The target is the MI domain of human nucleolar MIF4G domain-containing protein 1.

Target sequence: DIRRNIFCTIMTSEDFLDAFEKLLKLGLKDQQEREIIHVLMDCCLQEKTYNPFYAFLASKFCEYERRFQMTFQFSIWDKFRDLENLPATNFSNLVHLVAHLLKTKSLSLSILKVVEF

Starting nanobody, numbered sequentially along the chain: EVQLVESGGRLVRTGGSLRLSCAASGRTSSLYSMGWFRQAPGKEREVVAAIFWLYGITWHADFVKGRFTISRDNAKNTVYLQMNSLKPEDTAVYYCAANVGLRIRFRDVDYWGQGTQVTVSS

All structures and binding outcomes here are computed predictions, not laboratory measurements.

What happens when the binder's CDR2 takes two replacements, Leu54 to Gly and Thr58 to Pro? The variant is predicted to bind far worse than the starting design, which remains the incumbent. Leu54 originally rests against target Gln46, and the backbone of Thr58 hydrogen-bonds to target Arg4. The variant has no reliable modelled placement, so neither replacement can be singled out.

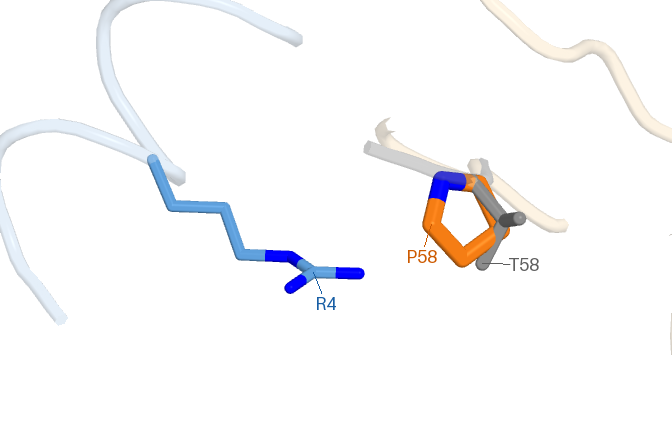
Thr58 to Pro beside target Arg4, with the old side chain gray, the new one orange and the target blue. Only one of the repeated predictions is pictured each time, with dashes for its possible hydrogen bonds; the description keeps to bonds found in a majority of the models.

How do Gly101 to Asn and Leu102 to Tyr fare in CDR3? Predicted binding is far worse. In the incumbent, Gly101 grazes target Glu47, while Leu102 nestles against target Met11, Cys43 and Glu47. Larger side chains may crowd this spot, but the new complex is too uncertain to tell.

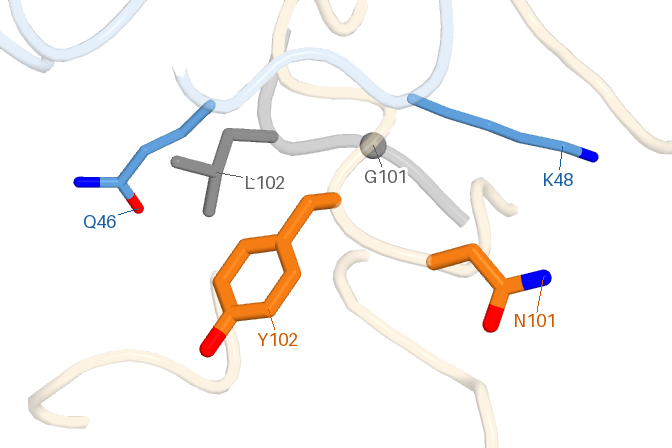
Gly101 to Asn and Leu102 to Tyr near target Gln46 and Lys48, with the old binder overlaid on the new pose.

What does Arg105 to Lys do in CDR3? Predicted binding is about the same, and the incumbent stays. Both long, positive residues lie against target Glu14 and hydrogen-bond to its backbone.

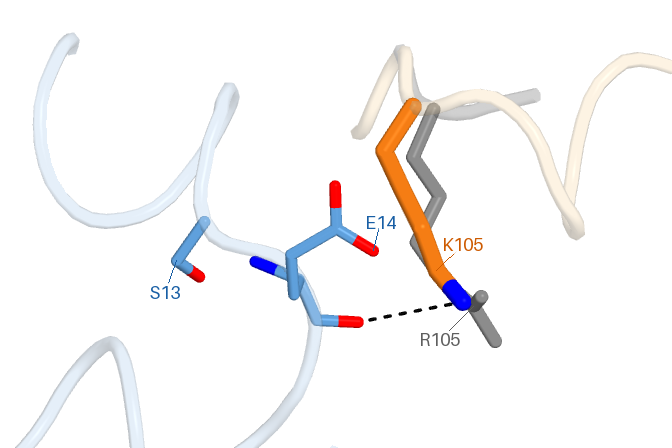
Arg105 to Lys beside target Ser13 and Glu14.

What follows from Leu54 to Tyr in CDR2? This variant is predicted to bind far better and becomes the incumbent. Leucine only leans on target Gln46, whereas tyrosine hydrogen-bonds to it, plausibly a better match for a polar amide. Elsewhere, binder Arg103 gains a hydrogen bond to the backbone of target Glu14, and binder Arg105 forms a salt bridge with that glutamate, so part of the benefit may be indirect.

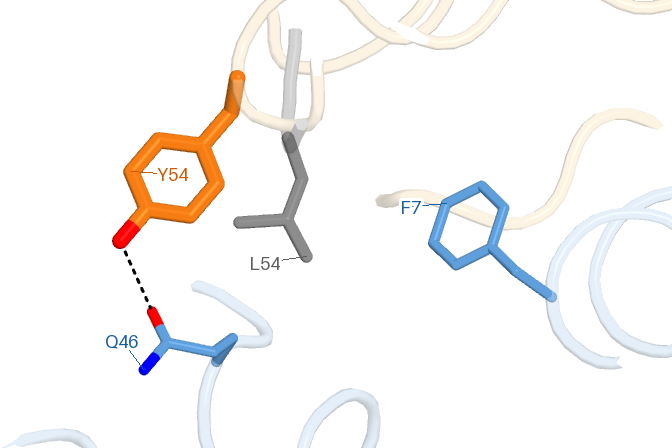
Leu54 to Tyr beside target Phe7 and Gln46.

What if Tyr32 to Glu in CDR1 accompanies Thr58 to Trp in CDR2? The variant is predicted to bind about as well as the incumbent and is not kept. Glu32 still touches target Lys48 but lacks the tyrosine's hydrogen bond to the backbone of target Gln46. Trp58 retains the bond to target Arg4, which uses the binder's backbone and so may depend little on the side chain.

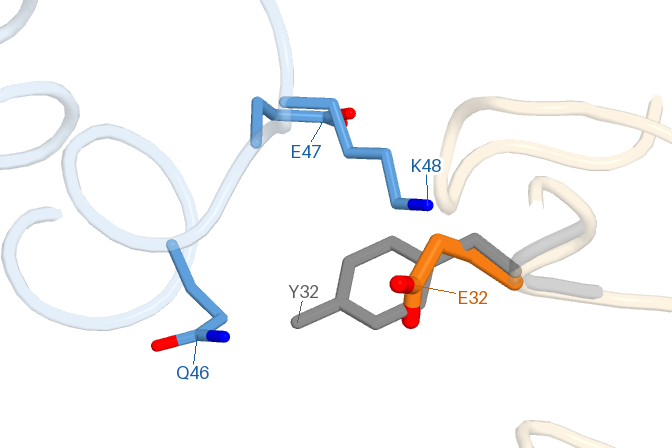
Tyr32 to Glu beside target Gln46, Glu47 and Lys48.

How does CDR3 respond to Val100 to Glu with Arg105 to His? Predicted binding hardly changes, and the incumbent stands. Either residue at 100 only brushes target Lys48. His105 stays against target Glu14 without the salt bridge or hydrogen bond, suggesting that neither is essential.

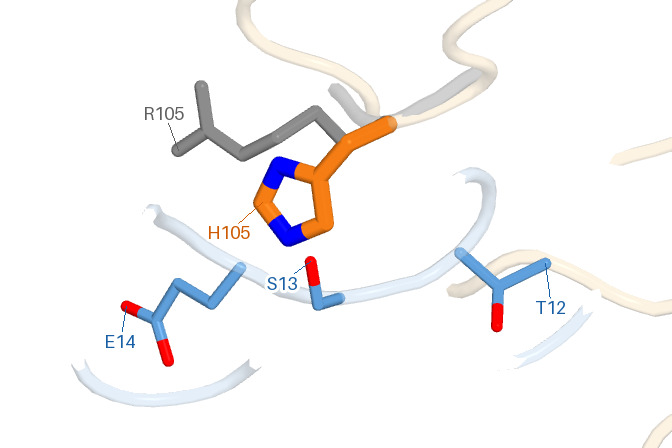
Arg105 to His beside target Thr12, Ser13 and Glu14.

What comes of Phe52 to Ser and Trp59 to Thr in CDR2? The pair is predicted to bind far worse. The incumbent's rings cover one face of a target helix, Phe52 over Phe7 and Met11, and Trp59 over Cys8 and Thr12. Small polar side chains probably cannot cover this largely nonpolar patch, and the variant finds no dependable position on the target.

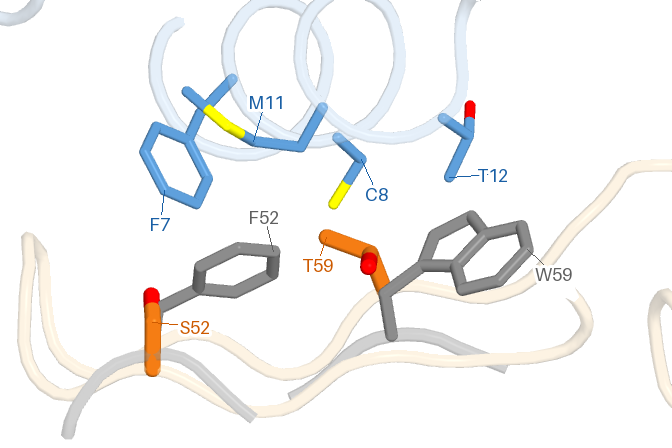
Phe52 to Ser and Trp59 to Thr beside target Phe7, Cys8, Met11 and Thr12.

What about Leu31 to Ser in CDR1 with Arg103 to Tyr in CDR3? Binding is predicted to be far worse. Arg103 lies against target Met11 and Phe53 and hydrogen-bonds to the target backbone at Ile10, Ser13 and Glu14, as well as to the Ser13 side chain. Tyr103 trades those bonds for one to target Asn51. Ser31 adds a bond to target Lys48, but binder Ser29, Ser30 and Tyr32 lose their hydrogen bonds. The arginine is a likely cause, though this pair does not isolate it.

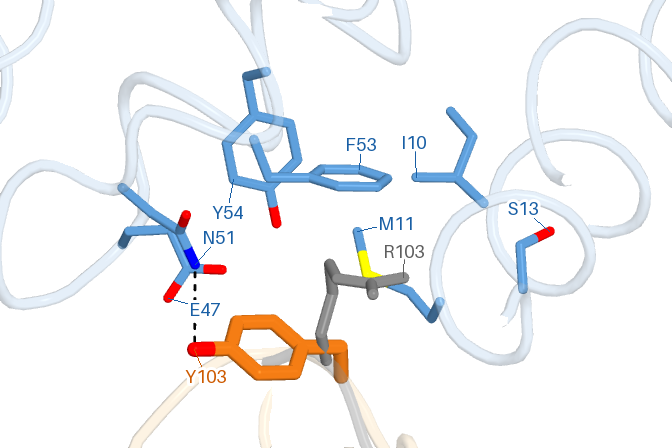
Arg103 to Tyr among target Ile10, Met11, Ser13, Asn51 and Phe53.

How does Arg103 to Leu do alone? It is predicted to bind far worse. Leucine preserves the contact with target Met11 and Phe53, but its side chain cannot hydrogen-bond, and CDR1 again loses bonds. Here a target helix ends in a loop, an arrangement that typically exposes backbone carbonyls, so arginine's hydrogen-bond donors probably matter more than packing alone.

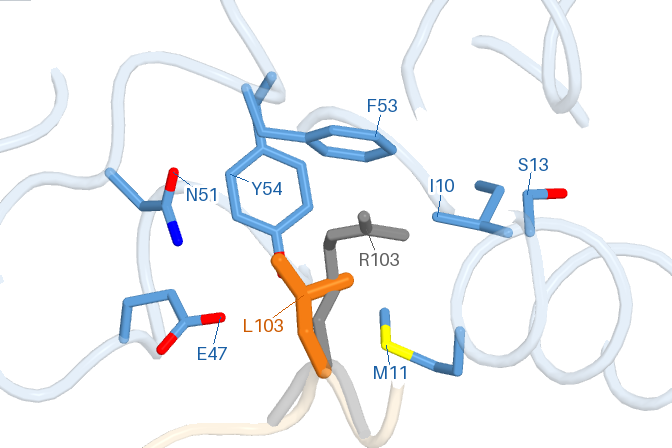
Arg103 to Leu among target Ile10, Met11, Ser13 and Phe53.

What results from Ser30 to Trp in CDR1 plus Phe52 to Ser in CDR2? The prediction is for far worse binding. Trp30 lies against target Lys48 and Thr49 but gives up the backbone hydrogen bond to Lys48. Ser52 scarcely reaches target Phe7 and leaves Met11, while binder Trp59 loses target Cys8. Either replacement could be responsible, although both variants carrying Ser52 fare poorly.

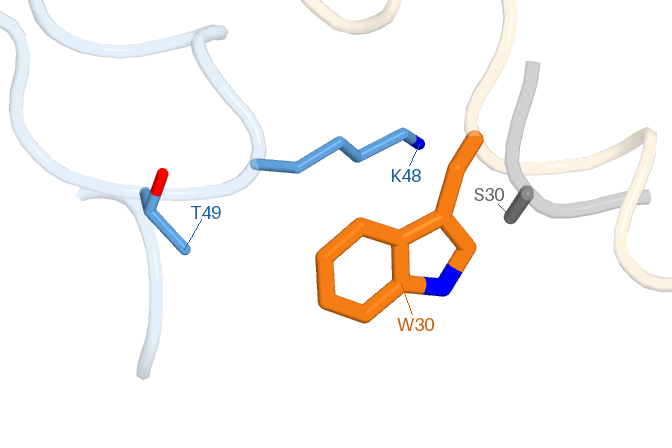
Ser30 to Trp beside target Lys48 and Thr49.

What does Leu102 to Tyr do with Gly101 left in place? This variant is predicted to bind far worse. Tyrosine keeps target Met11 and Glu47 but touches Gln46 instead of Cys43. Binder Ser29, Ser30 and Tyr32 lose hydrogen bonds, and binder Arg27 comes near the similarly positive target Lys48. The ring may be too large for leucine's niche, unsettling CDR1.

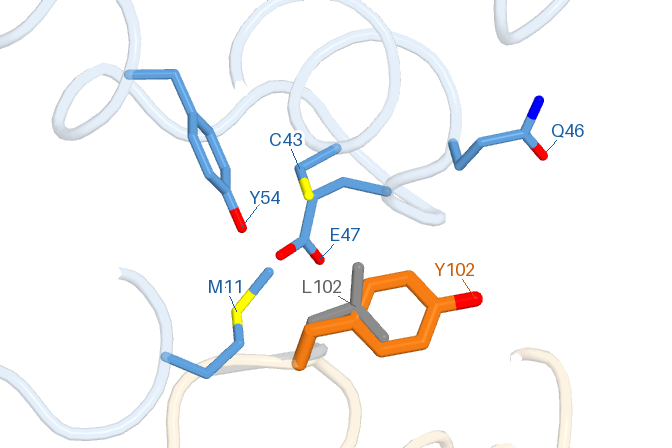
Leu102 to Tyr among target Met11, Cys43, Gln46 and Glu47.

How does Arg105 to Pro compare with the incumbent? It is predicted to bind worse. Proline touches target Glu14 without arginine's polar bonds, but so does histidine, at no apparent cost. Proline's rigid backbone may instead reshape the loop: binder Arg103 loses its bond to the Glu14 backbone, while the backbone of binder Phe106 gains one to Glu14.

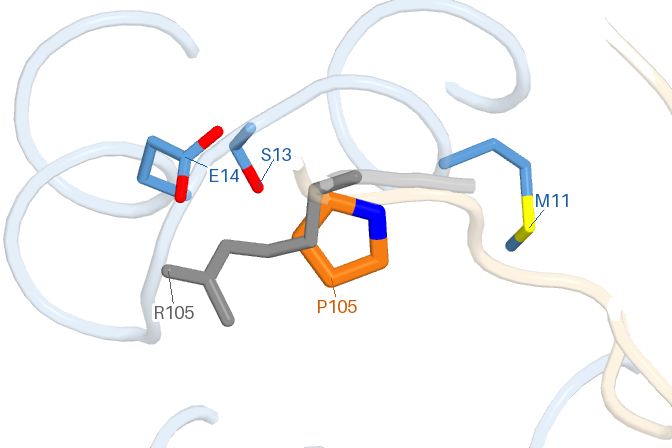
Arg105 to Pro beside target Met11, Ser13 and Glu14.

What is the effect of Tyr32 to His together with Arg103 to Met? Predicted binding is far worse. His32 reproduces the tyrosine's contacts with target Gln46 and Lys48. Met103 fits against target Met11, Phe53 and Tyr54 but makes none of arginine's hydrogen bonds, and binder Arg105 loses its salt bridge. Given the leucine result, position 103 is the likelier cause.

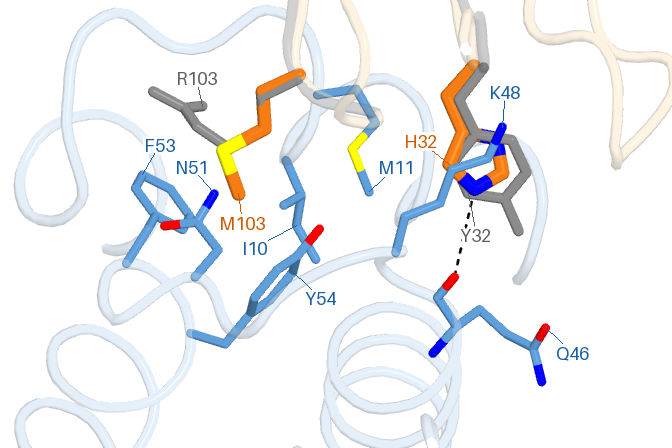
Tyr32 to His and Arg103 to Met with target Met11, Gln46, Lys48, Phe53 and Tyr54.

And what of Arg103 to Trp? The variant is predicted to bind far worse. Tryptophan only skims target Met11 and Thr12, the arginine's hydrogen bonds vanish, and binder Leu102 loses its backbone bond to target Glu47. Bulk seems no substitute for a slender side chain with a polar tip.

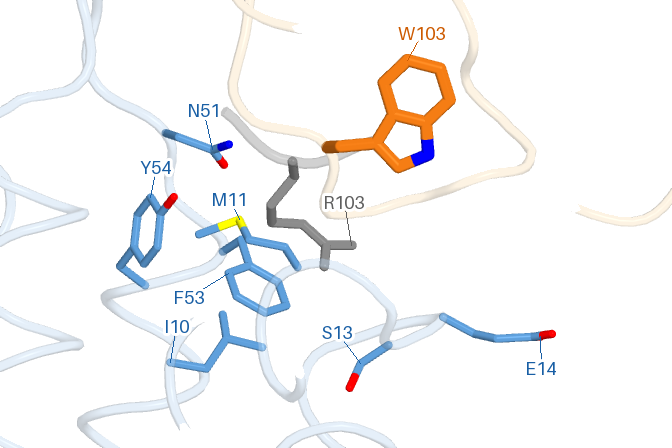
Arg103 to Trp among target Ile10, Met11, Ser13, Glu14 and Phe53.

What happens with Phe52 to Trp in CDR2 and Arg105 to Gly in CDR3? The pair is predicted to bind slightly better and joins Tyr54 in a new incumbent. Trp52 keeps target Phe7 and Met11 and extends over Cys8 and Thr12. Gly105 gives up target Glu14 for a hydrogen bond between its own backbone and that of target Met11, while binder Tyr55 loses its hold on target Phe7 and Asp42. Broader helix coverage and the new backbone bond could each contribute.

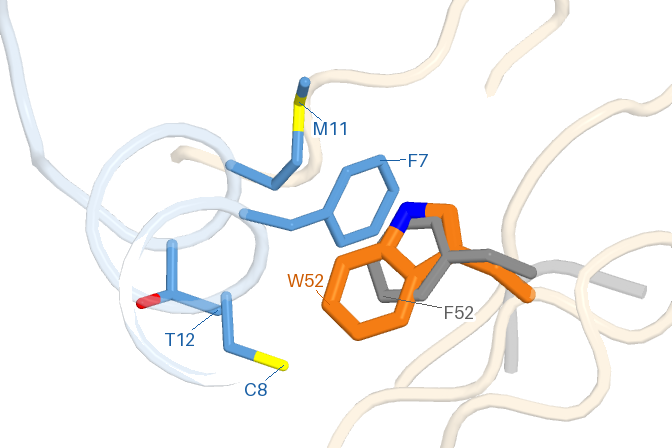
Phe52 to Trp beside target Phe7, Cys8, Met11 and Thr12.

Where does Trp52 to Leu lead? It is predicted to bind far worse, and no trustworthy complex emerges. Leucine is hydrophobic but probably too small to span the target helix from Phe7 to Thr12 as the indole does.

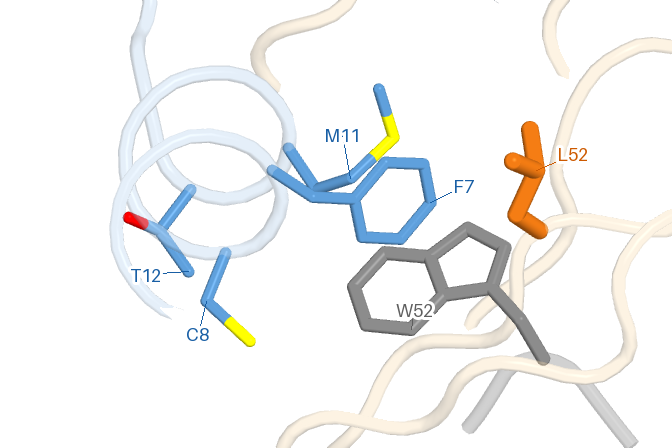
Trp52 to Leu beside target Phe7, Cys8, Met11 and Thr12.

How does Gly105 to Trp fare? Predicted binding is essentially level, so glycine stays. Tryptophan exchanges the backbone bond to target Met11 for contact with Ser13 and Glu14, while binder Trp52 loses target Cys8 and Thr12. These gains and losses may cancel.

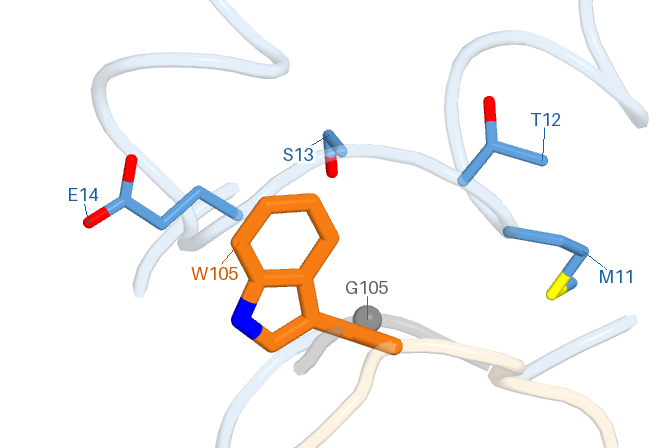
Gly105 to Trp beside target Met11, Thr12, Ser13 and Glu14.

What does Tyr55 to Gln do in CDR2? The variant is predicted to bind much like the incumbent and is not carried forward. Tyr55 now has only glancing contact with target Phe7 and Gln46, whereas glutamine rests on the first and hydrogen-bonds to the second. Hydrogen bonds lost at binder Ser30 and Tyr32 may offset this.

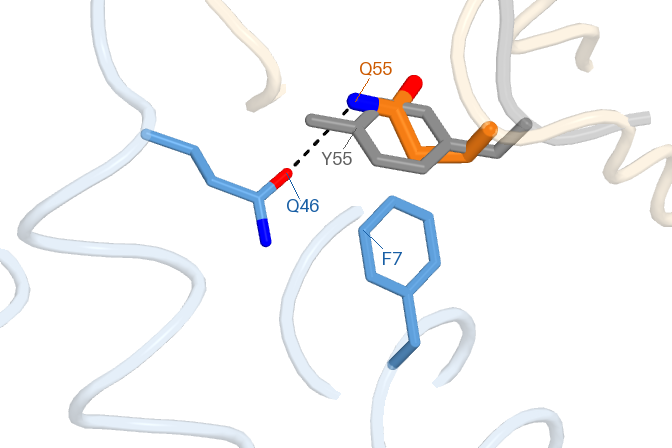
Tyr55 to Gln beside target Phe7 and Gln46.

What follows from Asn99 to Ser in CDR3? It is predicted to bind slightly better and becomes the incumbent. Neither residue touches the target consistently, and binder Ile104 loses contact with target Thr12, so the contacts do not explain the gain.

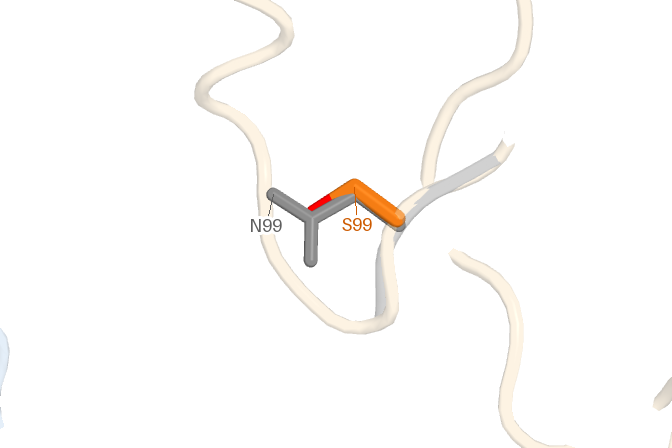
Asn99 to Ser, with no target residue near enough to draw.

This incumbent is the best design overall. It carries Phe52 to Trp, Leu54 to Tyr, Asn99 to Ser and Arg105 to Gly, and is predicted to bind far better than the start, with a confidently modelled interface.

Final sequence: EVQLVESGGRLVRTGGSLRLSCAASGRTSSLYSMGWFRQAPGKEREVVAAIWWYYGITWHADFVKGRFTISRDNAKNTVYLQMNSLKPEDTAVYYCAASVGLRIGFRDVDYWGQGTQVTVSS

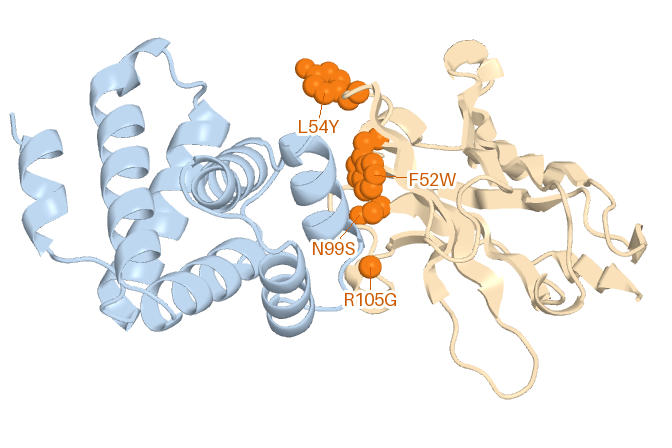
The final complex, with the target pale blue, the binder pale orange and side chains that differ from the start as orange spheres.

Against this target, the predictions favor large aromatic side chains over the helix face formed by Phe7, Cys8, Met11 and Thr12, supplied by binder Trp52 and Trp59 with Ile57 alongside. In CDR3 they favor leucine at 102, fitted among target Met11, Cys43 and Glu47, and arginine at 103, bonding to the target backbone where the helix ends. The backbones of binder Ile104 and Gly105 hold target Met11, while binder Ser30 and Tyr32 meet target Lys48. Tyrosine at binder position 54 brings the largest predicted gain, although its bond to target Gln46 is not among the final contacts.

Position 105 accepts varied side chains, and its salt bridge appears dispensable. The predictions argue against proline there, against smaller nonaromatic residues at 52, against tyrosine at 102, and against trading the hydrogen bonds of Arg103 for hydrophobic or aromatic bulk.